# A nanobody against pyridoxamine 5'-phosphate oxidase

The target is pyridoxamine 5'-phosphate oxidase from Geodermatophilaceae.

Target sequence: MPTTDPDRRHEALVREDCLRLLATTAIGRLAYTQAALPVVRPVSFSLDGDEVLIPATPGSPLLGAVRGSVVAFEADAYDAIARTGWTVTVIGPSRVLGGLPRPDLCLIAVHQGLVRGWRTCAPPLG

Starting nanobody, numbered sequentially along the chain: QVQLVESGGSLVQPGGSLRLSCAASGRTISNYNMGWFRQAPGKEREFVAAIRFVDGETNYADSAKGRFTLSRDNTKNTVYLQMNSLKPDDTAVYYCAAQYKFWTDSGPEYFDYWGQGTQVTVSS

The predicted pose of the binder on its target:
């Protein structure tokens, strides 16, 4: 997203700012490999410690595809009028957690290993 | 892990007011839905109020509506419960709690982190 807009500047974000921005959103995308194909799926998430937590239905093919694998998680926000915004990607190993108070739910935990982000800004004046 | 510490509980007369505070540490509260529960002696812990991350909307138990106001200050990493027009039936230990922002249920089993509680006593 940010590098394709010629009228805007794109700045790398430090890890702390990436995590702060992720805390302001509730929906992201999980990217993983399933049956040798890349898949991107919108997901709800929360941050907890050094992990991204994603609710999933027990028995979903998603669980088998991500268990023990390195996956990518991305979230963003974009103001279409100002043409400014940000994106953050987290890449890390994932695991599946059980033992929740709801038997119809489990969690995918993605370790915040590599955290990269970019901000799209208006050019400086002058 | 988030750690929650409540304060502000005390003895007050009926009709009085108290402001409870819940300071969070270790994590930012902007990653959680935040709530208050209470437990009177011999009773189950019951929901009082919550504020949702997704829309900032507050929900109150019927017993709290019109009398209690929940707010949060993300810069101080703190939530507040302003309690007005207190009644003897409000006597309880009040607990601050946090749940992952994707939960929508207000049952206590859906809250992952809890404070130690602060005692509120309303008596003449």
């Amino acid at each position: 997203m940010p590098t394709t807009d010629p009228d805007r500047r794109h700045e790398a974000l430090v890890r702390e700012d990436c995590l702060r921005l992720l805390a302001t959103t509730a929906i992201g995308r999980l990217a993983y490999t399933q049956a040798a194909l890349p898949v991107v799926r919108p997901v709800s998430f929360s941050l907890d410690g050094d992990e991204v937590l994603i609710p999933a239905t027990p028995g979903s093919p998603l669980l088998g595809a991500v268990r023990g694998s390195v996956v990518a998680f991305e979230a963003d926000a974009y103001d279409a009028i100002a043409r400014t915004g940000w994106t953050v990607t987290v890449i890390g190993p994932s695991r599946v957690l059980g033992g929740l108070p709801r038997p119809d739910l489990c969690l995918i935990a993605v370790h915040q290993g590599l955290v990269r982000g970019w901000r799209t800004c208006a050019p400086p004046l002058g | 892990q988030v750690q929650l510490v409540e304060s502000g509980g005390s003895l007050v007369q009926p009709g009085g007011s108290l402001r409870l505070s819940c300071a969070a540490s270790g994590r930012t509260i902007s990653n959680y839905n935040m709530g208050w529960f209470r437990q009177a002696p011999g009773k189950e812990r019951e929901f009082v109020a919550a504020i949702r991350f997704v829309d900032g909307e507050t929900n109150y138990a019927d017993s709290a509506k019109g009398r209690f106001t929940l707010s949060r200050d993300n810069t101080k990493n703190t939530v507040y419960l302003q309690m007005n027009s207190l009644k003897p039936d409000d006597t309880a230990v009040y607990y601050c709690a946090a749940q992952y922002k994707f939960w929508t249920d207000s049952g206590p089993e859906y809250f992952d982190y809890w404070g130690q509680g602060t005692q509120v006593t309303v008596s003449s």

All structures and binding outcomes here are predictions from modelled interfaces, not measurements.

## The CDR3 loop and its neighbours

The predicted effect of Trp103Asp, in the nanobody's CDR3, is unfavorable for binding. A large aromatic ring gives way to a small charged group, but neither design docks reliably, so no contact explains the result. The starting design remains the reference.

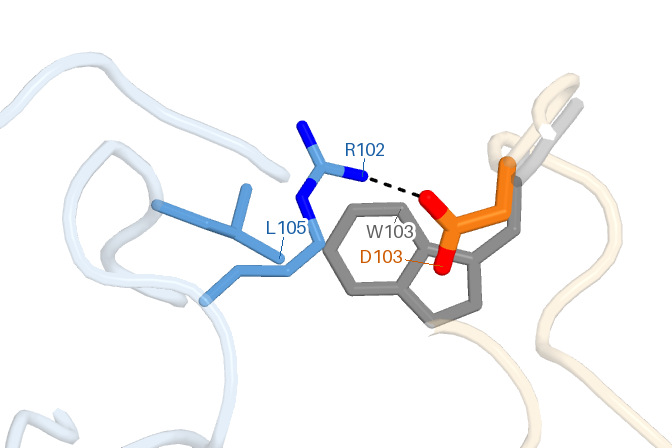
Trp103Asp near target Arg102 and Leu105, with the old side chain gray, the new one orange and target residues blue. Here and below, any dashes link polar atoms that lie close in one sampled model; only those that persist from model to model count as bonds in the text.

Given Tyr100Ser, the model expects diminished binding. Serine keeps a hydroxyl but gives up the ring, and the pose stays uncertain.

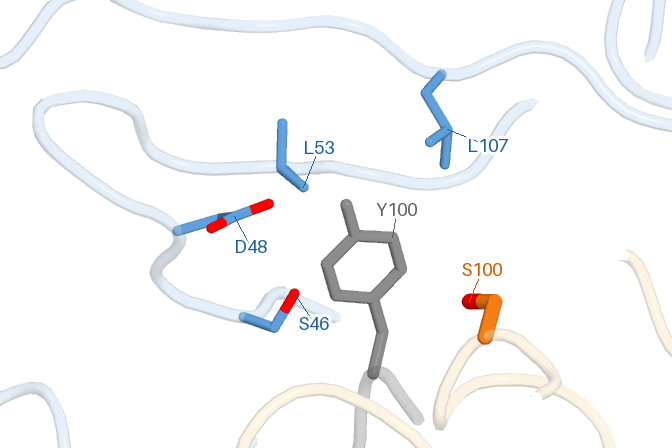
Tyr100Ser near target Ser46, Asp48, Leu53 and Leu107.

For Tyr100Arg, Trp103Phe and Tyr110Lys together, the computed effect is unfavorable. CDR3 trades aromatic surface for positive charge without finding a dependable pose.

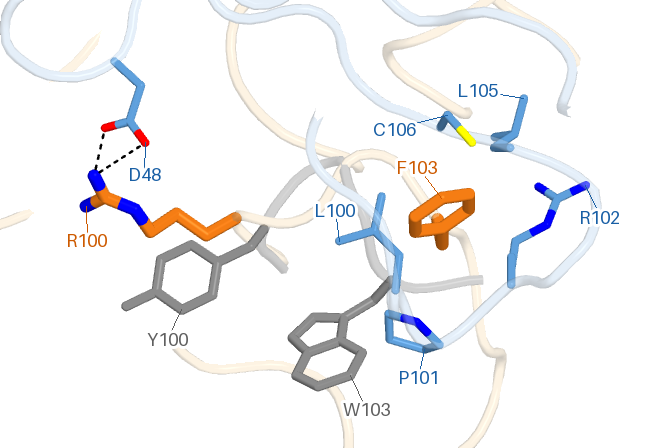
Trp103Phe and Tyr100Arg near target Asp48, Pro101, Arg102 and Leu105, with the old binder overlaid on the new pose.

Phe102Ser likely disfavors complex formation. It removes a hydrophobic ring from CDR3, though with docking unresolved the ring's role is unclear.

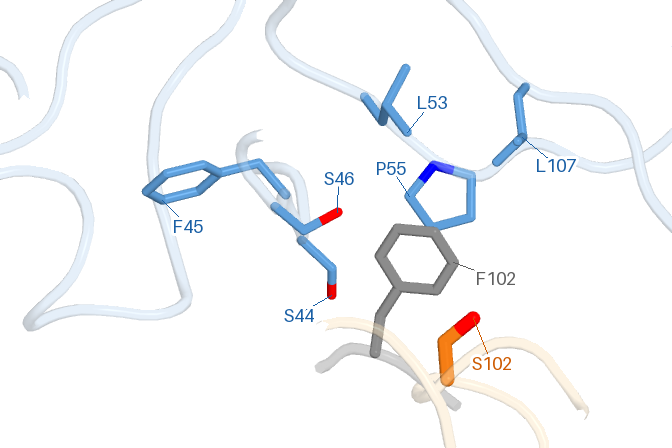
Phe102Ser near target Phe45, Leu53, Pro55 and Leu107.

The predicted effect of Glu109Trp is unfavorable. Replacing a CDR3 acid with an aromatic group does not settle the pose either.

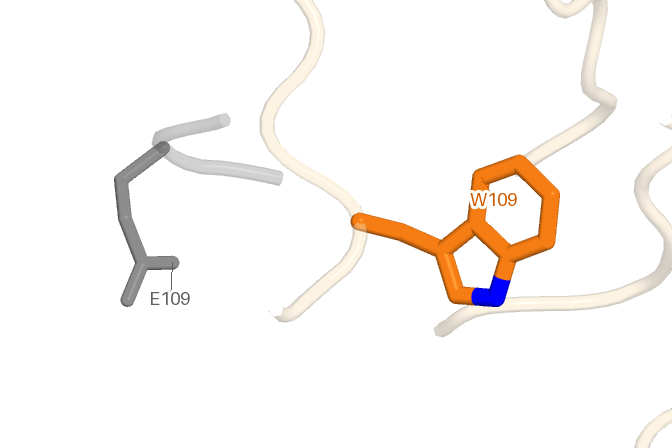
Glu109Trp, with the old binder overlaid on the new pose and no target residue close enough to draw.

Given Asp55Gly in CDR2, with Gln99Met and Lys101Pro in CDR3, the model expects weaker binding. Two charges disappear and proline restricts the backbone, but no reliable contacts distinguish these effects. None of the mutations so far is carried forward.

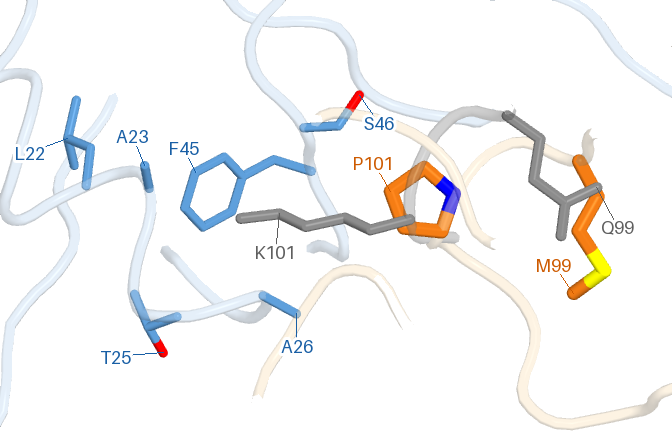
Lys101Pro and Gln99Met near target Leu22, Thr25, Phe45 and Ser46.

## CDR1 and CDR2 around the CDR3 contacts

For Tyr32Pro, in CDR1, the computed effect on binding is favorable, and this mutant becomes the reference. The complex now has a credible pose, although Pro32 makes no persistent contact with the target. Proline may act indirectly, by shaping the loop.

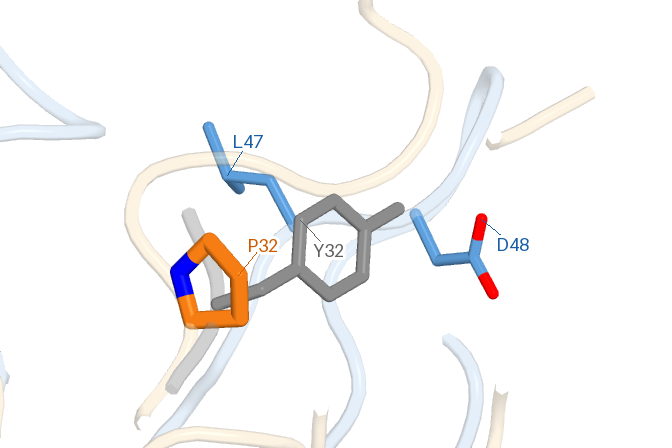
Tyr32Pro near target Leu47 and Asp48.

Phe102Ile, Trp103Tyr and Tyr110Phe together likely disfavor complex formation strongly. In the reference, the nanobody's Phe102 rests against a largely hydrophobic target patch of Phe45, Ser46, Leu53, Pro55 and Leu107. Its Trp103 lies against target Arg102 and Leu105, and its Tyr110 also meets that arginine. The mutant has no dependable pose. All the replacements retain hydrophobic surface, which suggests that shape matters too, though no single mutation can be blamed.

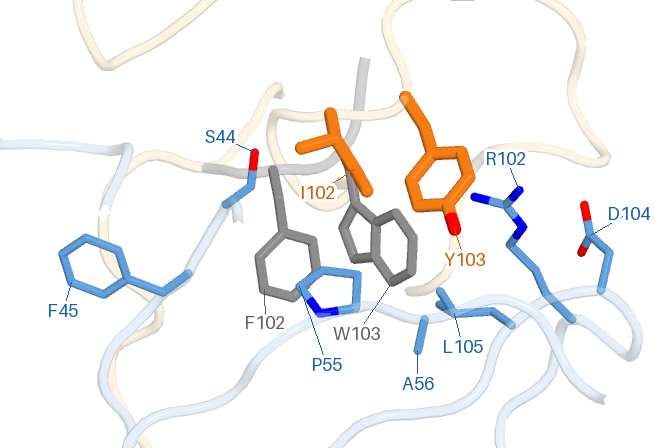
Phe102Ile and Trp103Tyr near target Phe45, Pro55, Arg102 and Leu105.

The predicted effect of Asp55Gly, now alone on the Pro32 reference, is favorable, and it is carried forward. Neither residue keeps a steady hold on the target, so contacts do not explain the gain. Glycine may suit the CDR2 turn, or the loss of negative charge may help.

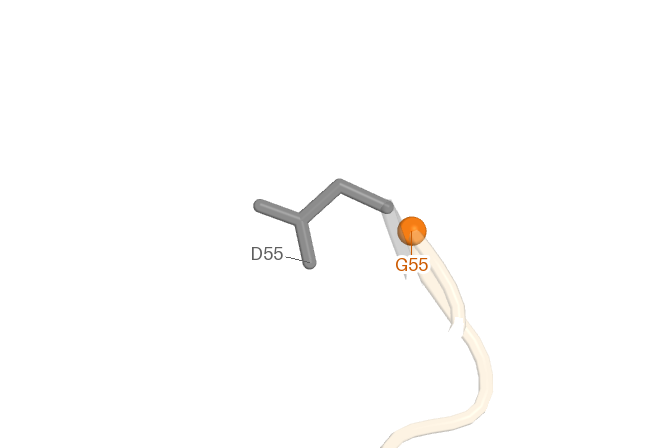
Asp55Gly, with no target residue close enough to draw.

Given Phe53Leu, Glu109Gly and Tyr110Ser, the model expects greatly diminished binding. In the reference, the nanobody's Phe53 touches target Thr24, its Glu109 touches target Pro101, and its Tyr110 covers both that proline and Arg102. All three side chains shrink and the pose becomes uncertain, plausibly because packing is lost at separate sites at once.

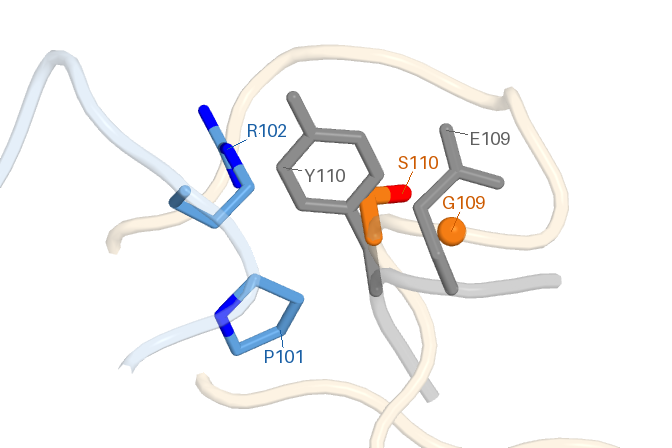
Tyr110Ser and Glu109Gly near target Pro101 and Arg102.

For Ser30Ile, Tyr100Lys and Tyr110Ile, the computed effect is strongly unfavorable. In the reference, the nanobody's Ser30 forms a backbone hydrogen bond with target Leu47. Its Tyr100 lies against target Ser46, Asp48 and Leu53 and hydrogen-bonds to the aspartate. Lysine could in principle pair with that acid, but it lacks a flat packing face, as does isoleucine in place of the Tyr110 ring. The mutant no longer docks reliably and is set aside.

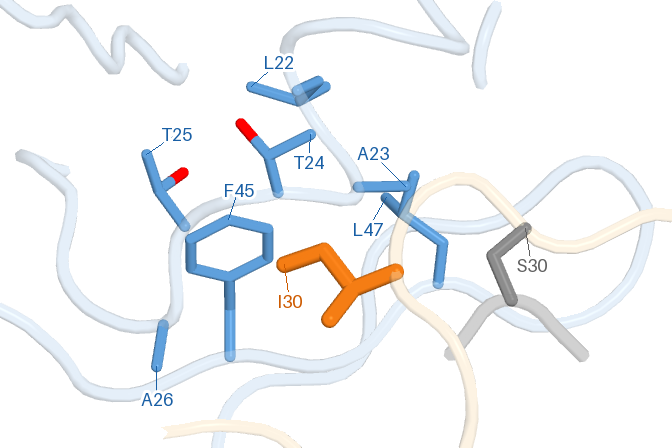
Ser30Ile near target Ala23, Phe45 and Leu47, with the mutant overlaid on the earlier pose.

## The target's Asp48 and its Ala23 to Ala26 segment

Pro32Tyr likely favors complex formation and gives the new reference. Where proline had no lasting contact, the restored tyrosine hydrogen-bonds to target Asp48. The nanobody's Arg27 gains a salt bridge to the same acid, while its Asn31 packs against target Leu47 and its Phe53 against target Thr25. In exchange, nanobody Thr28, Ser30 and Asn31 lose hydrogen bonds to the target backbone at Gly49, Leu47 and Ala23, respectively.

The design now differs from the start only by Asp55Gly. The preference at position 32 thus appears to depend on context: proline is favored alongside Asp55, and tyrosine alongside Gly55.

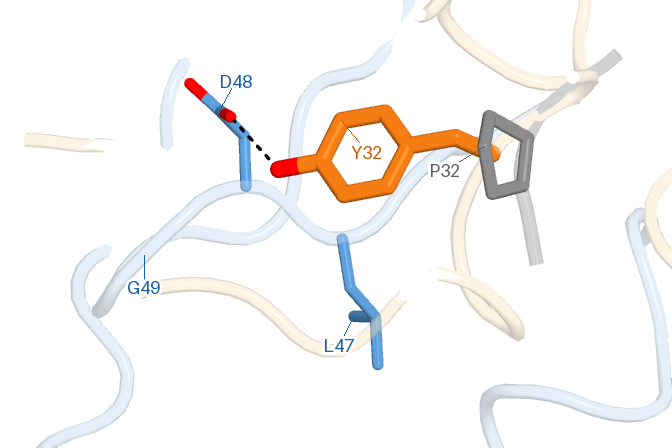
Pro32Tyr near target Leu47, Asp48 and Gly49.

The predicted effect of Ser30Thr, Phe53Thr and Gly56Asp together is unfavorable, so the reference stands. Nanobody position 30 only grazes target Ala23, before and after. Phe53 covers target Thr24, Thr25 and Ala26, whereas the smaller Thr53 merely brushes Ala23. The nanobody's Val54 gains contact with Thr25, but its Asn31 leaves Ala23, and its Glu109 and Tyr110 leave target Pro101. Position 56 has no steady contact as either residue.

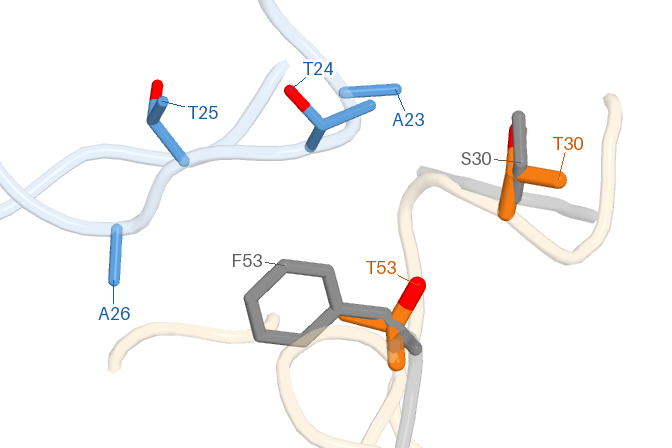
Phe53Thr and Ser30Thr near target Ala23, Thr24, Thr25 and Ala26.

Given Phe53Trp, Val54Thr and Tyr100Trp, the model expects much weaker binding. The reference's Phe53 already lies against the target's Thr24 to Ala26 stretch, with Val54 at the edge of Thr24, and its Tyr100 fits beside target Ser46, Asp48 and Leu53. The mutant loses the defined pose. The larger rings may crowd these sites, and Trp100 also lacks the hydroxyl that can bond to Asp48.

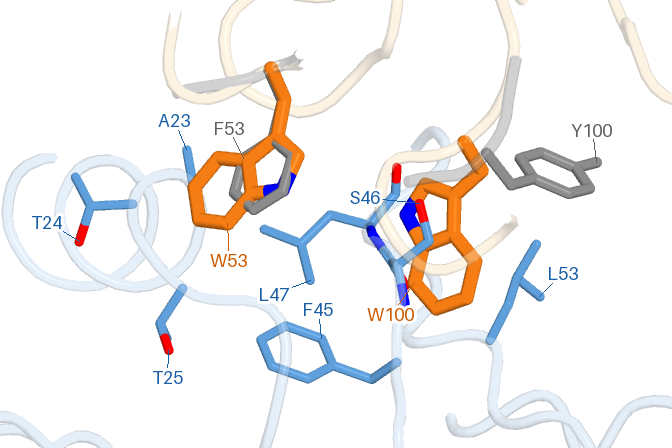
Tyr100Trp and Phe53Trp near target Thr24, Thr25, Ser46 and Leu53, with the mutant overlaid on the earlier pose.

For Ser30Thr and Phe53Thr combined with Ser106Trp, the computed effect is favorable, and all three pass into the reference. Both threonines again only skim target Ala23, and the nanobody's Asn31 again loses that contact. Its Val54 now packs against target Thr24 and Thr25, partly replacing the phenylalanine, while its Glu109 and Tyr110 stay on target Pro101.

The earlier mutant with these threonines carried Gly56Asp instead of Ser106Trp, so the contrast lies in keeping Gly56, adding Trp106, or both. Neither Ser106 nor Trp106 holds a steady target contact, so any benefit there is probably indirect.

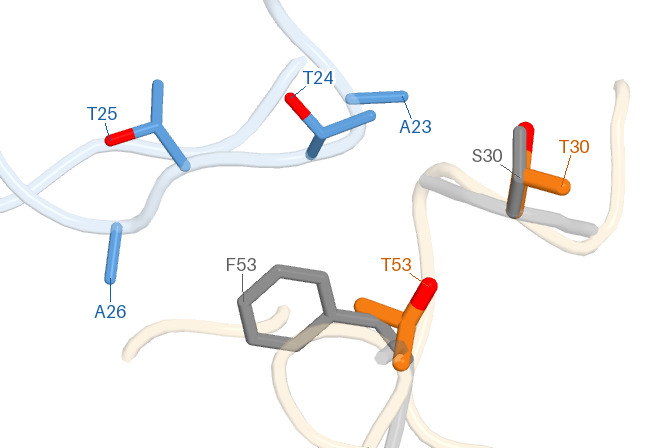
Phe53Thr and Ser30Thr near target Ala23 through Ala26.

Thr53Lys, Tyr100His and Tyr110Trp together likely disfavor complex formation strongly. The reference's Thr53 is peripheral, but its Tyr100 packs against target Ser46, Asp48 and Leu53, and its Tyr110 against target Pro101 and Arg102. The mutant has no reliable pose. A smaller, more polar ring at 100 and a bulkier one at 110 may fit poorly, though the new lysine could also contribute.

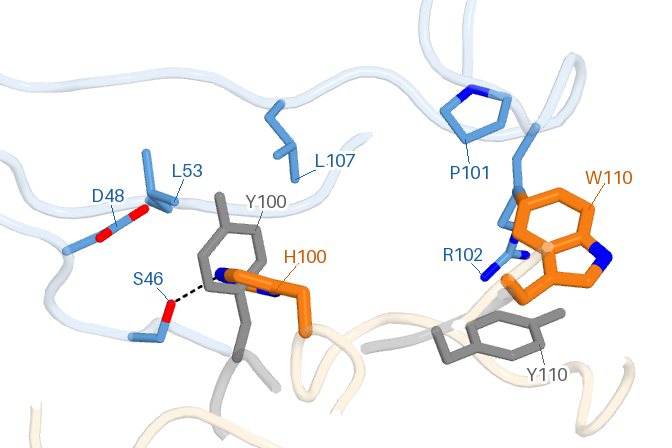
Tyr100His and Tyr110Trp near target Asp48, Leu53, Pro101 and Arg102.

The predicted effect of Tyr32Leu is unfavorable, and it is not kept. Leucine cannot hydrogen-bond to target Asp48 and finds no other steady partner. The nanobody's Arg27 leaves target Gly49, its Lys101 loses a backbone hydrogen bond to target Ser46, and its Trp103 leaves target Leu100. New packing of nanobody Asn31 on target Ala23, and of nanobody Phe102 on target Ser44, apparently does not compensate. In this Gly55 background, the tyrosine hydroxyl seems to help position the interface.

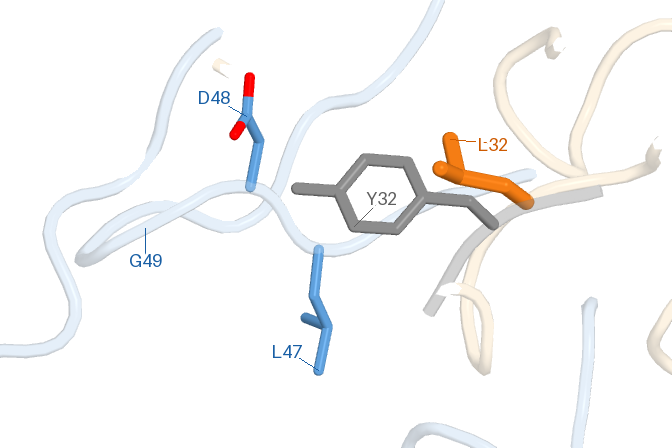
Tyr32Leu near target Leu47, Asp48 and Gly49.

## The complete interface

The best design carries Ser30Thr, Phe53Thr, Asp55Gly and Ser106Trp. It has a confidently modelled interface and is predicted to bind far better than the start.

Final sequence: QVQLVESGGSLVQPGGSLRLSCAASGRTITNYNMGWFRQAPGKEREFVAAIRTVGGETNYADSAKGRFTLSRDNTKNTVYLQMNSLKPDDTAVYYCAAQYKFWTDWGPEYFDYWGQGTQVTVSS

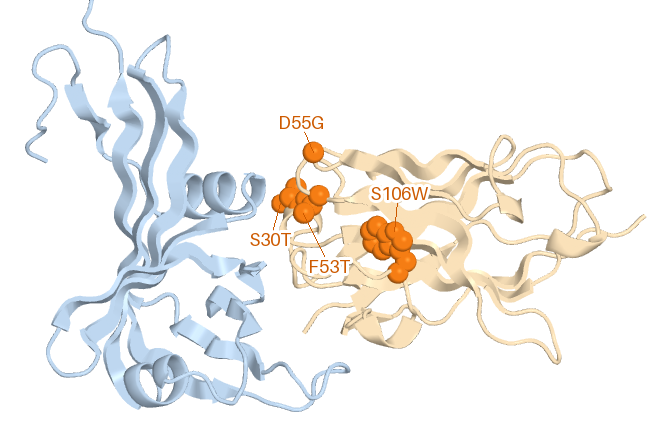
The final complex, with the target pale blue, the nanobody pale orange and side chains that differ from the start as orange spheres.

The predictions favor a binder that surrounds target Asp48 with complementary groups: a positive charge from Arg27 and hydroxyls from Tyr32 and Tyr113. They also favor aromatic packing from CDR3. The nanobody's Tyr100 covers target Ser46, Asp48 and Leu53, and its Phe102 occupies the patch around target Phe45, Leu53, Pro55 and Leu107. Its Trp103 and Tyr110, helped by Glu109, hold the target loop from Leu100 to Leu105.

Toward the other edge, the nanobody's Lys101 hydrogen-bonds to the backbone of target Leu22 and Thr25, and its compact, hydrophobic Val54 rests on target Thr24 and Thr25. Small residues are favored nearby in CDR2, particularly glycine at 55, although contacts do not explain that preference.

The predictions argue against small polar replacements at nanobody positions 100, 102 and 103, and against leucine at 32. Even swapping one CDR3 ring for another fares poorly, though only in combined mutants. The favored design keeps these aromatic residues intact and makes its changes at the margins of the interface.